The target is a ricin B lectin domain-containing protein from Streptosporangiaceae.

Target sequence: MDIPARATLINKKSGLALDIAQCDMSDGGWVIQWTPHGRTNQIFRLEPADGGYRFIAEHSGKALDVSVANQNADFAMQWSINGSPSQIWYLKEHEAGVYRLIAKHSGKVLAVANASTDPGARVVQFEQGRDENELWLLKAVL

Starting minibinder sequence: NNYERFIKGFRGKYKRSLAYVENGEPDEDDKEMLKLMEEFLEAVDKGKDTKEAFDKFDKKWIKVYRRKYQ

In silico complex, binder last:
């Protein structure tokens, strides 16, 4: 099964889409889960990089990245493409079309803060566990 | 480095939100979101733990965001 060139990312636990909040065009724009609506702030282009992928938000052209409030904070954000390993995600298939996204710089997985199923909950990197909040369905966008 | 990017991003978002509230067409939720950002930045400026300050901010922000965009 081929990795799609363009996708929405649907959280397995919540059924909600990876979303750049408020269609923010800027570096540091926050990443949340939100009701799927298919607009370009929920569509990501997968660009191969270093054996993994950059996930480029279509509305802004910026990469899925990780920011920290301090050394222990792990919030996802969008950021201008800069070659950093924090912008490179390895895809580990759990089942057909469903993946863990593993950040190159940290080995942590893309997940939802507190395993929340609520719209607006912050997306984070987190230590890999067993919960479905770290599983993402990559739904191709034609 | 990641802390610096996080704070820079937050200050940028605050700056743009402030400009919108002052010069755009803000509703009450826009104004409340701006106030929450000001509270976070004030806590950081006073030397409080950034992660704790952000967690407090984010809990409140999520409620306003859901109210505005549901």
């Amino acid at each position: 099964m081929d990795i799609p060139a363009r996708a929405t990312l649907i959280n397995k636990k919540s059924g909600l889409a990876l979303d750049i909040a408020q269609c923010d065009m800027s570096d540091g724009g926050w990443v949340i889960q939100w009701t799927p609506h298919g607009r370009t702030n929920q569509i990501f282009r997968l660009e191969p990089a270093d054996g993994g992928y950059r996930f480029i938000a279509e509305h802004s052209g910026k990469a899925l990245d990780v920011s920290v409030a301090n050394q222990n904070a792990d919030f996802a954000m969008q950021w201008s493409i800069n070659g950093s390993p924090s912008q490179i995600w390895y895809l580990k298939e759990h089942e057909a079309g469903v993946y863990r996204l593993i950040a190159k710089h940290s080995g942590k997985v893309l997940a939802v803060a507190n395993a929340s199923t609520d719209p607006g909950a912050r997306v984070v990197q987190f230590e890999q566990g067993r919960d479905e909040n770290e599983l993402w369905l990559l739904k191709a966008v034609l | 480095n990641n802390y610096e990017r996080f704070i820079k991003g937050f200050r940028g978002k605050y700056k743009r939100s402030l400009a919108y509230v002052e010069n755009g067409e803000p509703d009450e939720d826009d104004k409340e979101m701006l106030k929450l950002m000001e509270e976070f930045l004030e806590a950081v400026d006073k030397g409080k733990d950034t992660k704790e300050a952000f967690d407090k901010f984010d809990k409140k922000w999520i409620k306003v965001y859901r109210r505005k965009y549901q």

Every structure and outcome described here comes from a model's prediction, not from an experiment.

## Step 1: F57L

Consider F57L. Relative to the starting design, predicted affinity is lowered. Binder Phe57, in helix 3, rests against target Trp30, and with leucine there the model cannot place the binder reliably. A smaller, aliphatic side chain probably covers the flat indole less well than a phenyl ring does. The starting design remains the current lead.

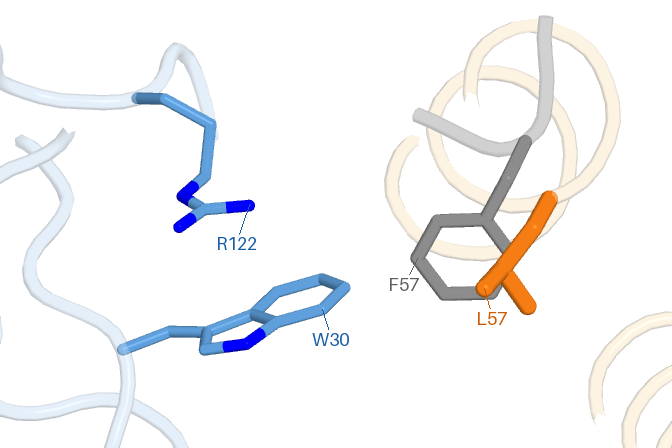
F57L beside target Trp30 and Arg122, with the old side chain in gray, the new one in orange and target residues in blue. Only one of the repeated predictions is pictured each time, with dashes for its possible hydrogen bonds; the discussion ignores those that don't recur across predictions.

## Step 2: Y3W

In comparison to the current lead, the binder carrying Y3W shows a loss of predicted affinity. Tyr3, in the binder's N-terminal loop, only grazes target Val68 and Ala69. The tryptophan variant has no dependable docked structure, and such faint original contacts do not explain the loss. Tyr3 stays.

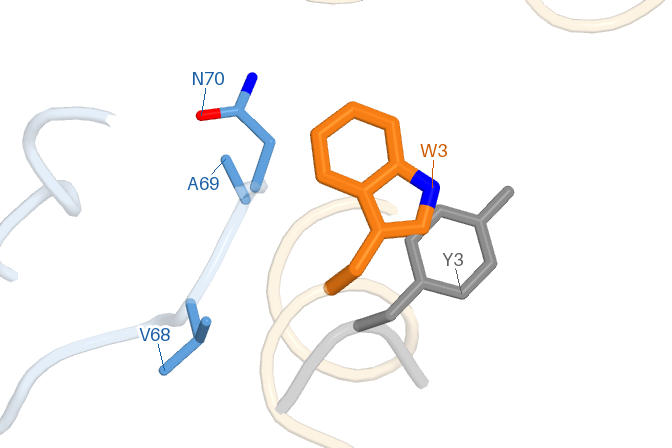
Y3W with target Val68, Ala69 and Asn70.

## Step 3: G9A+A19E

If the binder is given G9A+A19E, it is predicted to bind far better. In helix 1, binder Gly9 merely brushes target Asp27 and Gly28, whereas Ala9 sets its methyl group against target Trp79. Binder position 19 makes no lasting target contact as either residue, and binder Arg16 loses its salt bridge to target Asp24.

Added nonpolar contact and alanine's greater helix propensity are plausible reasons for the gain, though neither substitution is tested alone. Both are carried forward.

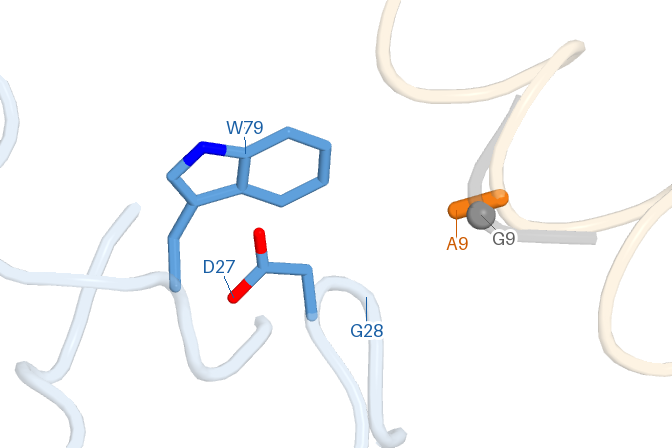
G9A with target Asp27, Gly28 and Trp79.

## Step 4: F57Y+Y65N

For F57Y+Y65N, the computed consequence for complex formation is a large loss. Binder Tyr65, in helix 3, lies across target Ala21, Gln22, Ile32 and Trp34 and hydrogen-bonds to the Gln22 backbone. Asn65 offers only a hydrogen bond to Gln22. Binder Tyr57 hydrogen-bonds to target Trp30 where phenylalanine packed against it, and binder Phe10 also leaves that ring. Polar contacts seem a poor exchange for aromatic packing here, and the pair is dropped.

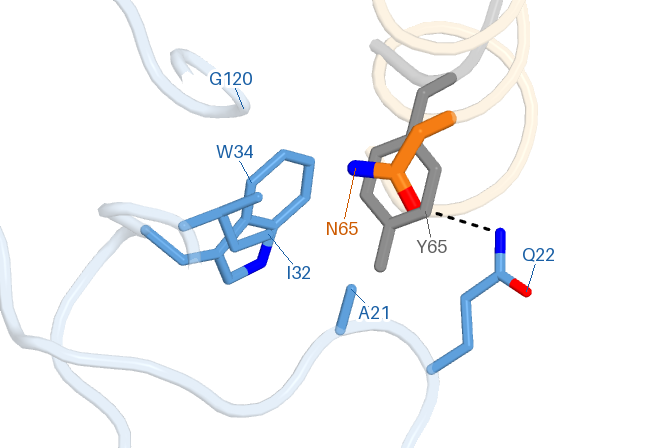
Y65N with target Ala21, Gln22, Ile32 and Trp34.

## Step 5: N2F+D58P

Consider N2F+D58P. Against the current lead, modelled affinity falls sharply. Binder Asn2 touches target Val68, and binder Asp58 forms a salt bridge with target Arg122. The variant cannot be docked with confidence. Proline removes the charge and probably distorts helix 3, though the bulky phenylalanine in the N-terminal loop may also contribute. Neither is kept.

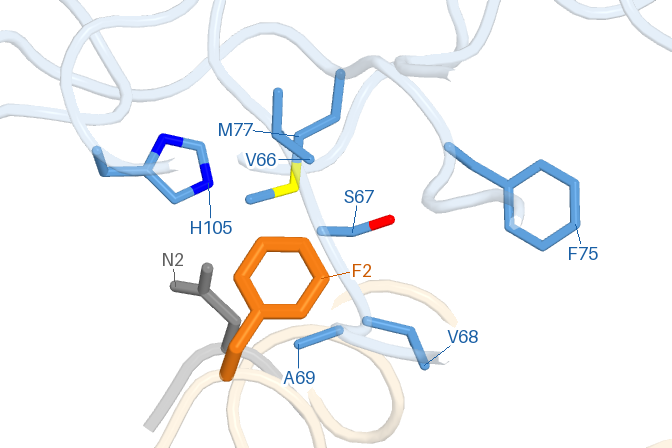
N2F laid onto the earlier design's pose, near target Ser67, Val68 and Phe75.

## Step 6: F57L

Compared with the current lead, which now contains G9A+A19E, the binder carrying F57L shows a large loss of predicted affinity. This time the complex can be modelled, and binder Leu57 has no stable contact to replace the packing of Phe57 on target Trp30. Hydrogen bonds from binder Lys13 to target Gln22 and from binder Arg16 to target Ser26 also disappear. Leucine apparently lacks the reach of the ring, so Phe57 stays.

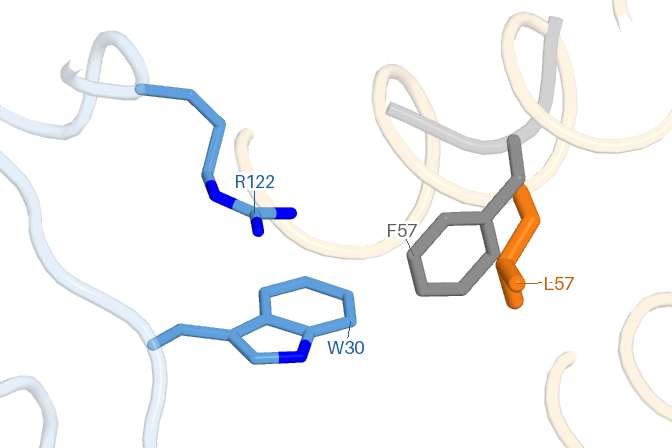
F57L with target Trp30 and Arg122.

## Step 7: Y65F+R66E

Given Y65F+R66E, the binder is expected to bind far worse. Binder Phe65 still lies against target Gln22, Ile32 and Trp34, but loses Ala21 and, lacking a hydroxyl, the bond to the Gln22 backbone. Binder Arg66 pairs with target Asp118 and leans on Trp34 and Pro119, while Glu66 only skims the latter two. A negative charge near Asp118 is probably unfavorable, but its cost cannot be separated from that of the missing hydroxyl. The pair is discarded.

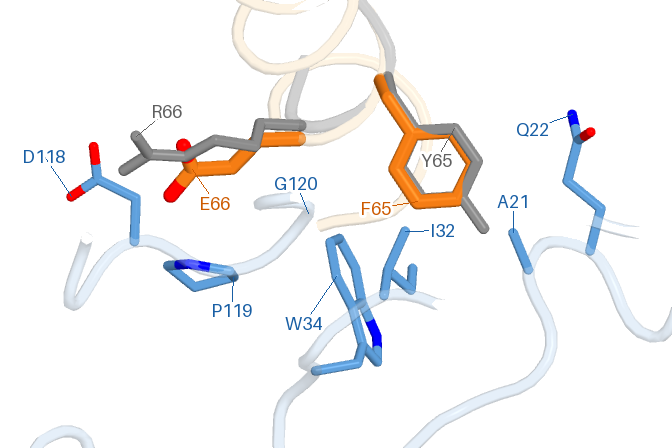
Y65F+R66E with target Gln22, Ile32, Trp34, Asp118 and Pro119.

## Step 8: R5L+F54Q

The predicted effect of R5L+F54Q on complex formation is a large loss. Binder Arg5, in helix 1, forms a salt bridge with target Asp65, hydrogen-bonds to the Val66 backbone and lies against Trp79. Leucine can supply neither polar interaction. Binder Phe54, in helix 3, meets target Phe75, a ring that glutamine would probably suit less well. No trustworthy complex emerges to show which matters more, and the current lead stands.

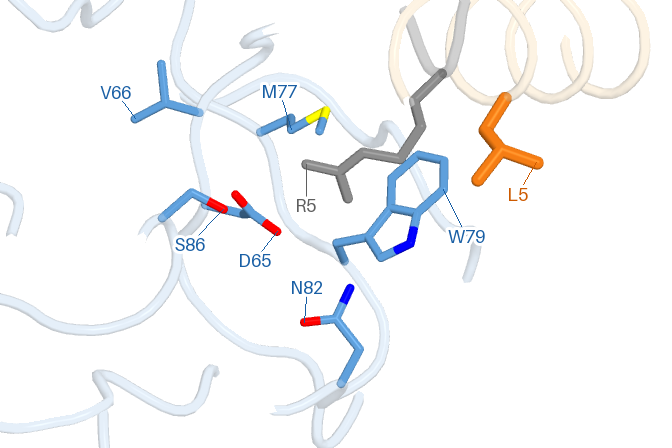
R5L with target Asp65, Val66, Met77 and Trp79.

## Step 9: K13R+K51S

Consider K13R+K51S. Predicted affinity drops far below that of the current lead. Like lysine, binder Arg13 pairs with target Asp24 and rests on Trp30, but it lacks the hydrogen bond to Gln22. Binder position 51 has only glancing contacts before and after. Elsewhere, binder Phe10 parts from target Trp30, and binder Tyr69 from target Gln22. The broader guanidinium group may unsettle its neighbors despite keeping the charge, although K13R is not isolated. Neither substitution is retained.

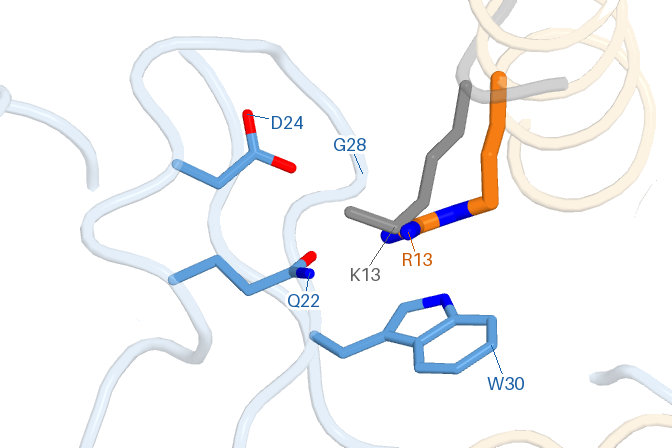
K13R with target Gln22, Asp24 and Trp30.

## Step 10: R16P+F54R

Next to the current lead, the binder carrying R16P+F54R shows a steep loss of computed affinity. Binder Arg16 hydrogen-bonds to target Ser26 and binder Phe54 contacts target Phe75, but the variant's placement is too uncertain to assign new contacts. Proline may break helix 1, and Arg54 would bring a positive charge close to target Arg122. Either could account for the result, and both are dropped.

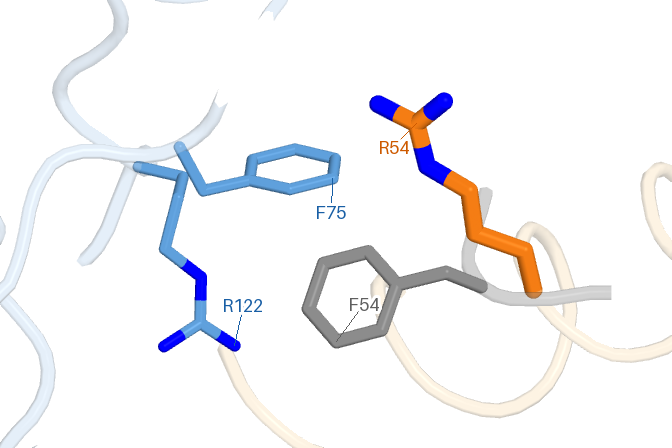
F54R laid onto the earlier design's pose, with target Phe75 and Arg122.

## Step 11: N2G

If the binder is given N2G, it is predicted to bind better. Asn2, in the binder's N-terminal loop, sits against target Val68, whereas Gly2 only brushes Ser67 and Val68. The contacts do not explain the gain. Perhaps this end of the chain settles more easily with a flexible residue that has no side chain. N2G joins the current lead.

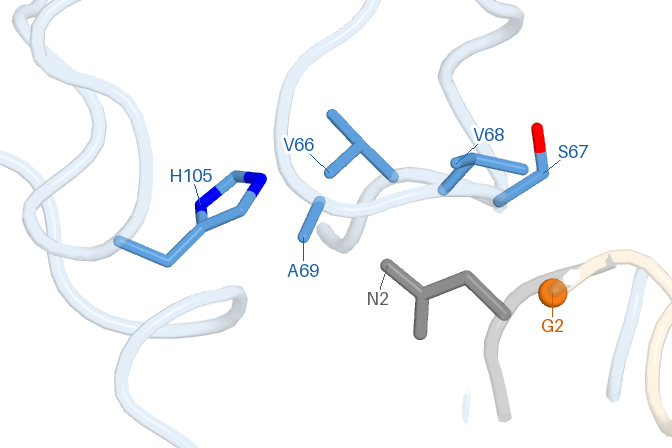
N2G with target Val66, Ser67 and Val68.

## Step 12: D55E+I62R

For D55E+I62R, the modelled consequence for complex formation is a gain. Both positions lie in binder helix 3. Asp55 hardly reaches target Phe75, while Glu55, a methylene longer, packs against it. Binder Arg62 touches target Gly120 and Ala121 more lightly than Ile62 does.

Nearby, binder Lys51 gains a salt bridge to target Asp74 and a hydrogen bond to the Asn72 backbone, and binder Trp61 reaches target Ala21. The helix may be better seated as a whole, though neither substitution can be credited alone. Both are carried forward.

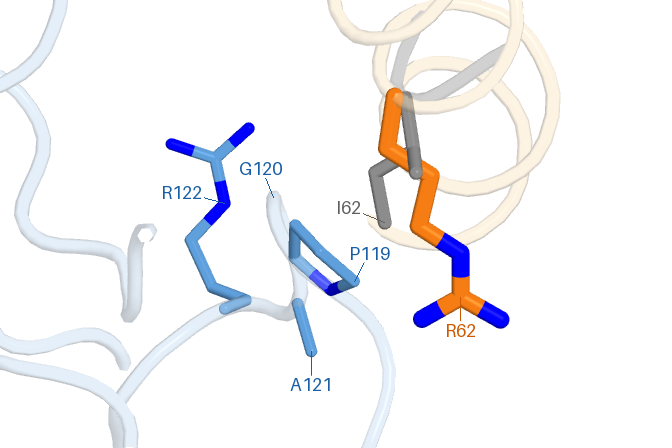
I62R with target Pro119, Gly120, Ala121 and Arg122.

## Step 13: L18K+D29Y

Consider L18K+D29Y. Relative to the current lead, predicted affinity is about the same. Binder position 18 stays clear of the target either way. In helix 2, binder Asp29 has no regular partner, while Tyr29 touches and hydrogen-bonds to target Gln22. However, binder Lys13 loses its own bond to Gln22, and binder Lys51 its salt bridge to target Asp74. The gains and losses may cancel, and the pair is not adopted.

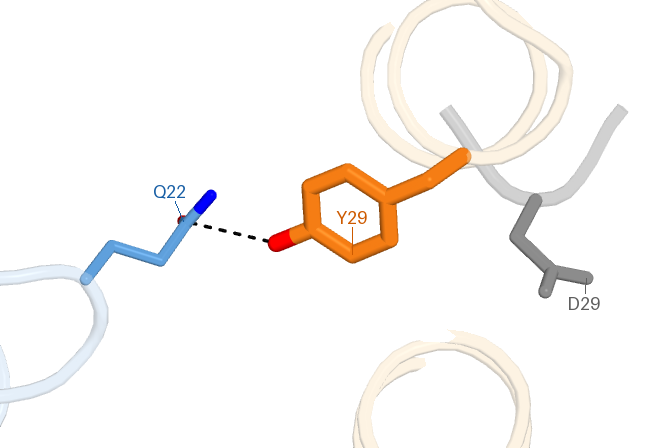
D29Y with target Gln22.

## Step 14: M37F+D58T

In comparison to the current lead, the binder carrying M37F+D58T shows a loss of modelled affinity. In helix 2, binder Phe37 lies against target Trp30, which Met37 only grazes. Binder Thr58 still touches target Arg122 but cannot form the salt bridge that Asp58 makes. Binder Lys51 also loses its pairing with target Asp74, and binder Glu55 leaves target Phe75. The lost interactions plausibly outweigh the new aromatic contact. Neither substitution is kept.

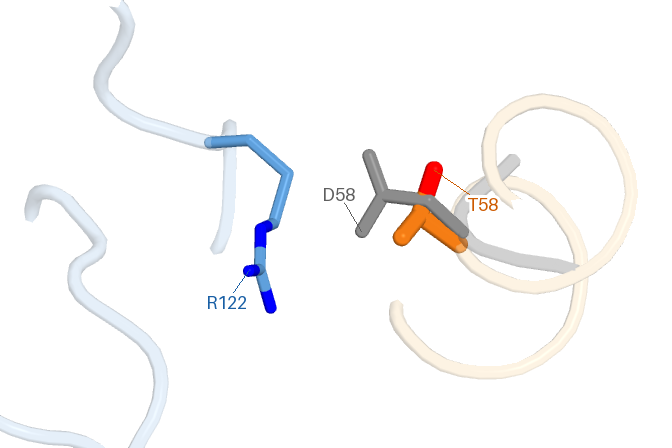
D58T with target Arg122.

## Step 15: K13Y+F57I

With K13Y+F57I, the binder is expected to bind far worse. Binder Lys13 and Phe57 both rest on target Trp30, and the lysine also bonds to target Gln22 and Asp24. The model finds no convincing arrangement for the variant. Tyrosine cannot form the salt bridge, and isoleucine removes the ring as leucine did, so both may contribute. The current lead is unchanged.

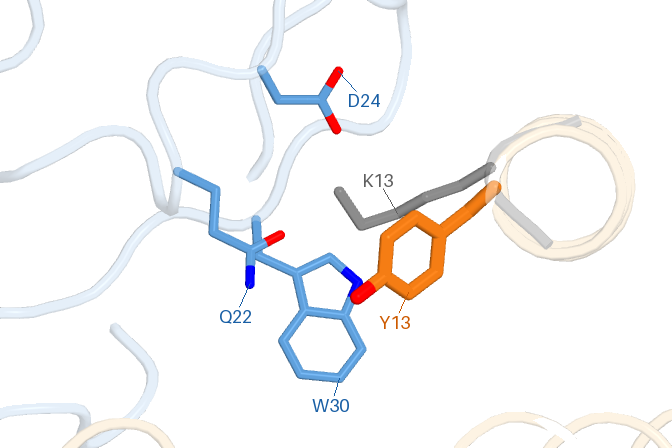
K13Y with target Gln22, Asp24 and Trp30.

## Step 16: R16H+Y65K

The computed effect of R16H+Y65K on complex formation is a large loss. The variant's position on the target is unresolved, leaving only the old contacts as a guide. Histidine may be too short to keep the hydrogen bond from binder Arg16 to target Ser26. A flexible, charged lysine is probably a poor replacement for binder Tyr65 on the largely nonpolar patch around target Ile32 and Trp34. The pair is set aside.

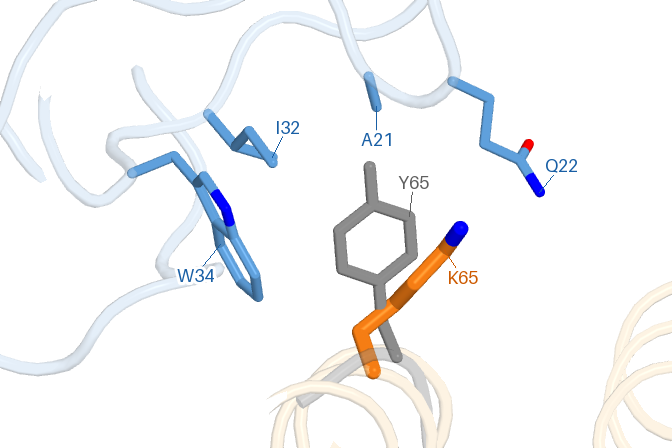
Y65K laid onto the earlier design's pose, with target Ala21, Gln22, Ile32 and Trp34.

## Step 17: K51A+D58E

Consider K51A+D58E. Relative to the current lead, predicted affinity is greatly lowered. Binder Lys51 engages target Asn72, Ala73 and Asp74, whereas Ala51 only skims Phe75. Binder Glu58 still lies against target Arg122, but bonds to its backbone in place of the salt bridge. Binder Glu55, Trp61 and Tyr65 each lose some packing too, suggesting that helix 3 shifts without these charge pairs. Neither substitution is carried forward.

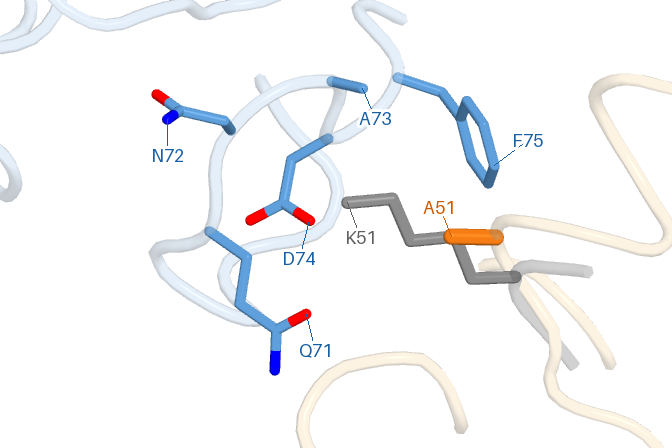
K51A with target Asn72, Ala73, Asp74 and Phe75.

## The resulting design

The best design overall is the one from step 12. It carries N2G+G9A+A19E+D55E+I62R, has a confidently modelled interface and is predicted to bind far better than the start.

Final sequence: NGYERFIKAFRGKYKRSLEYVENGEPDEDDKEMLKLMEEFLEAVDKGKDTKEAFEKFDKKWRKVYRRKYQ

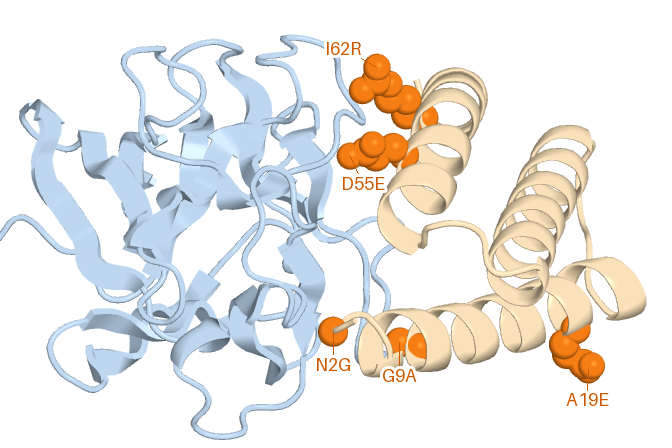
The whole final complex, with the target in pale blue, the binder in pale orange and side chains that differ from the start as orange spheres.

## What this target wants

The predictions favor a binder that covers the target's exposed aromatic rings using helices 1 and 3. Binder Phe10, Phe54, Phe57 and Trp61 gather around target Trp30, with the most direct evidence supporting phenylalanine at 57. Binder Tyr65 supplies a ring for target Ile32 and Trp34 and a hydrogen bond to the Gln22 backbone. Binder Ala9 against target Trp79 and binder Glu55 against target Phe75 each arrive in a favorable pair, and glycine is preferred to asparagine at binder position 2.

Around that core, the predictions favor matched charges: binder Arg5 with target Asp65, binder Lys13 with target Asp24, binder Lys51 with target Asp74, and binder Asp58 with target Arg122. Shape appears to matter along with charge, since pairs containing K13R or D58E fare far worse.

They disfavor aliphatic replacements for binder Phe57, nonaromatic polar residues at binder positions 54 and 65, an acid at 66, and proline within the contacting helices. Apart from F57L, these warnings rest on paired substitutions, so the share belonging to each position remains an inference.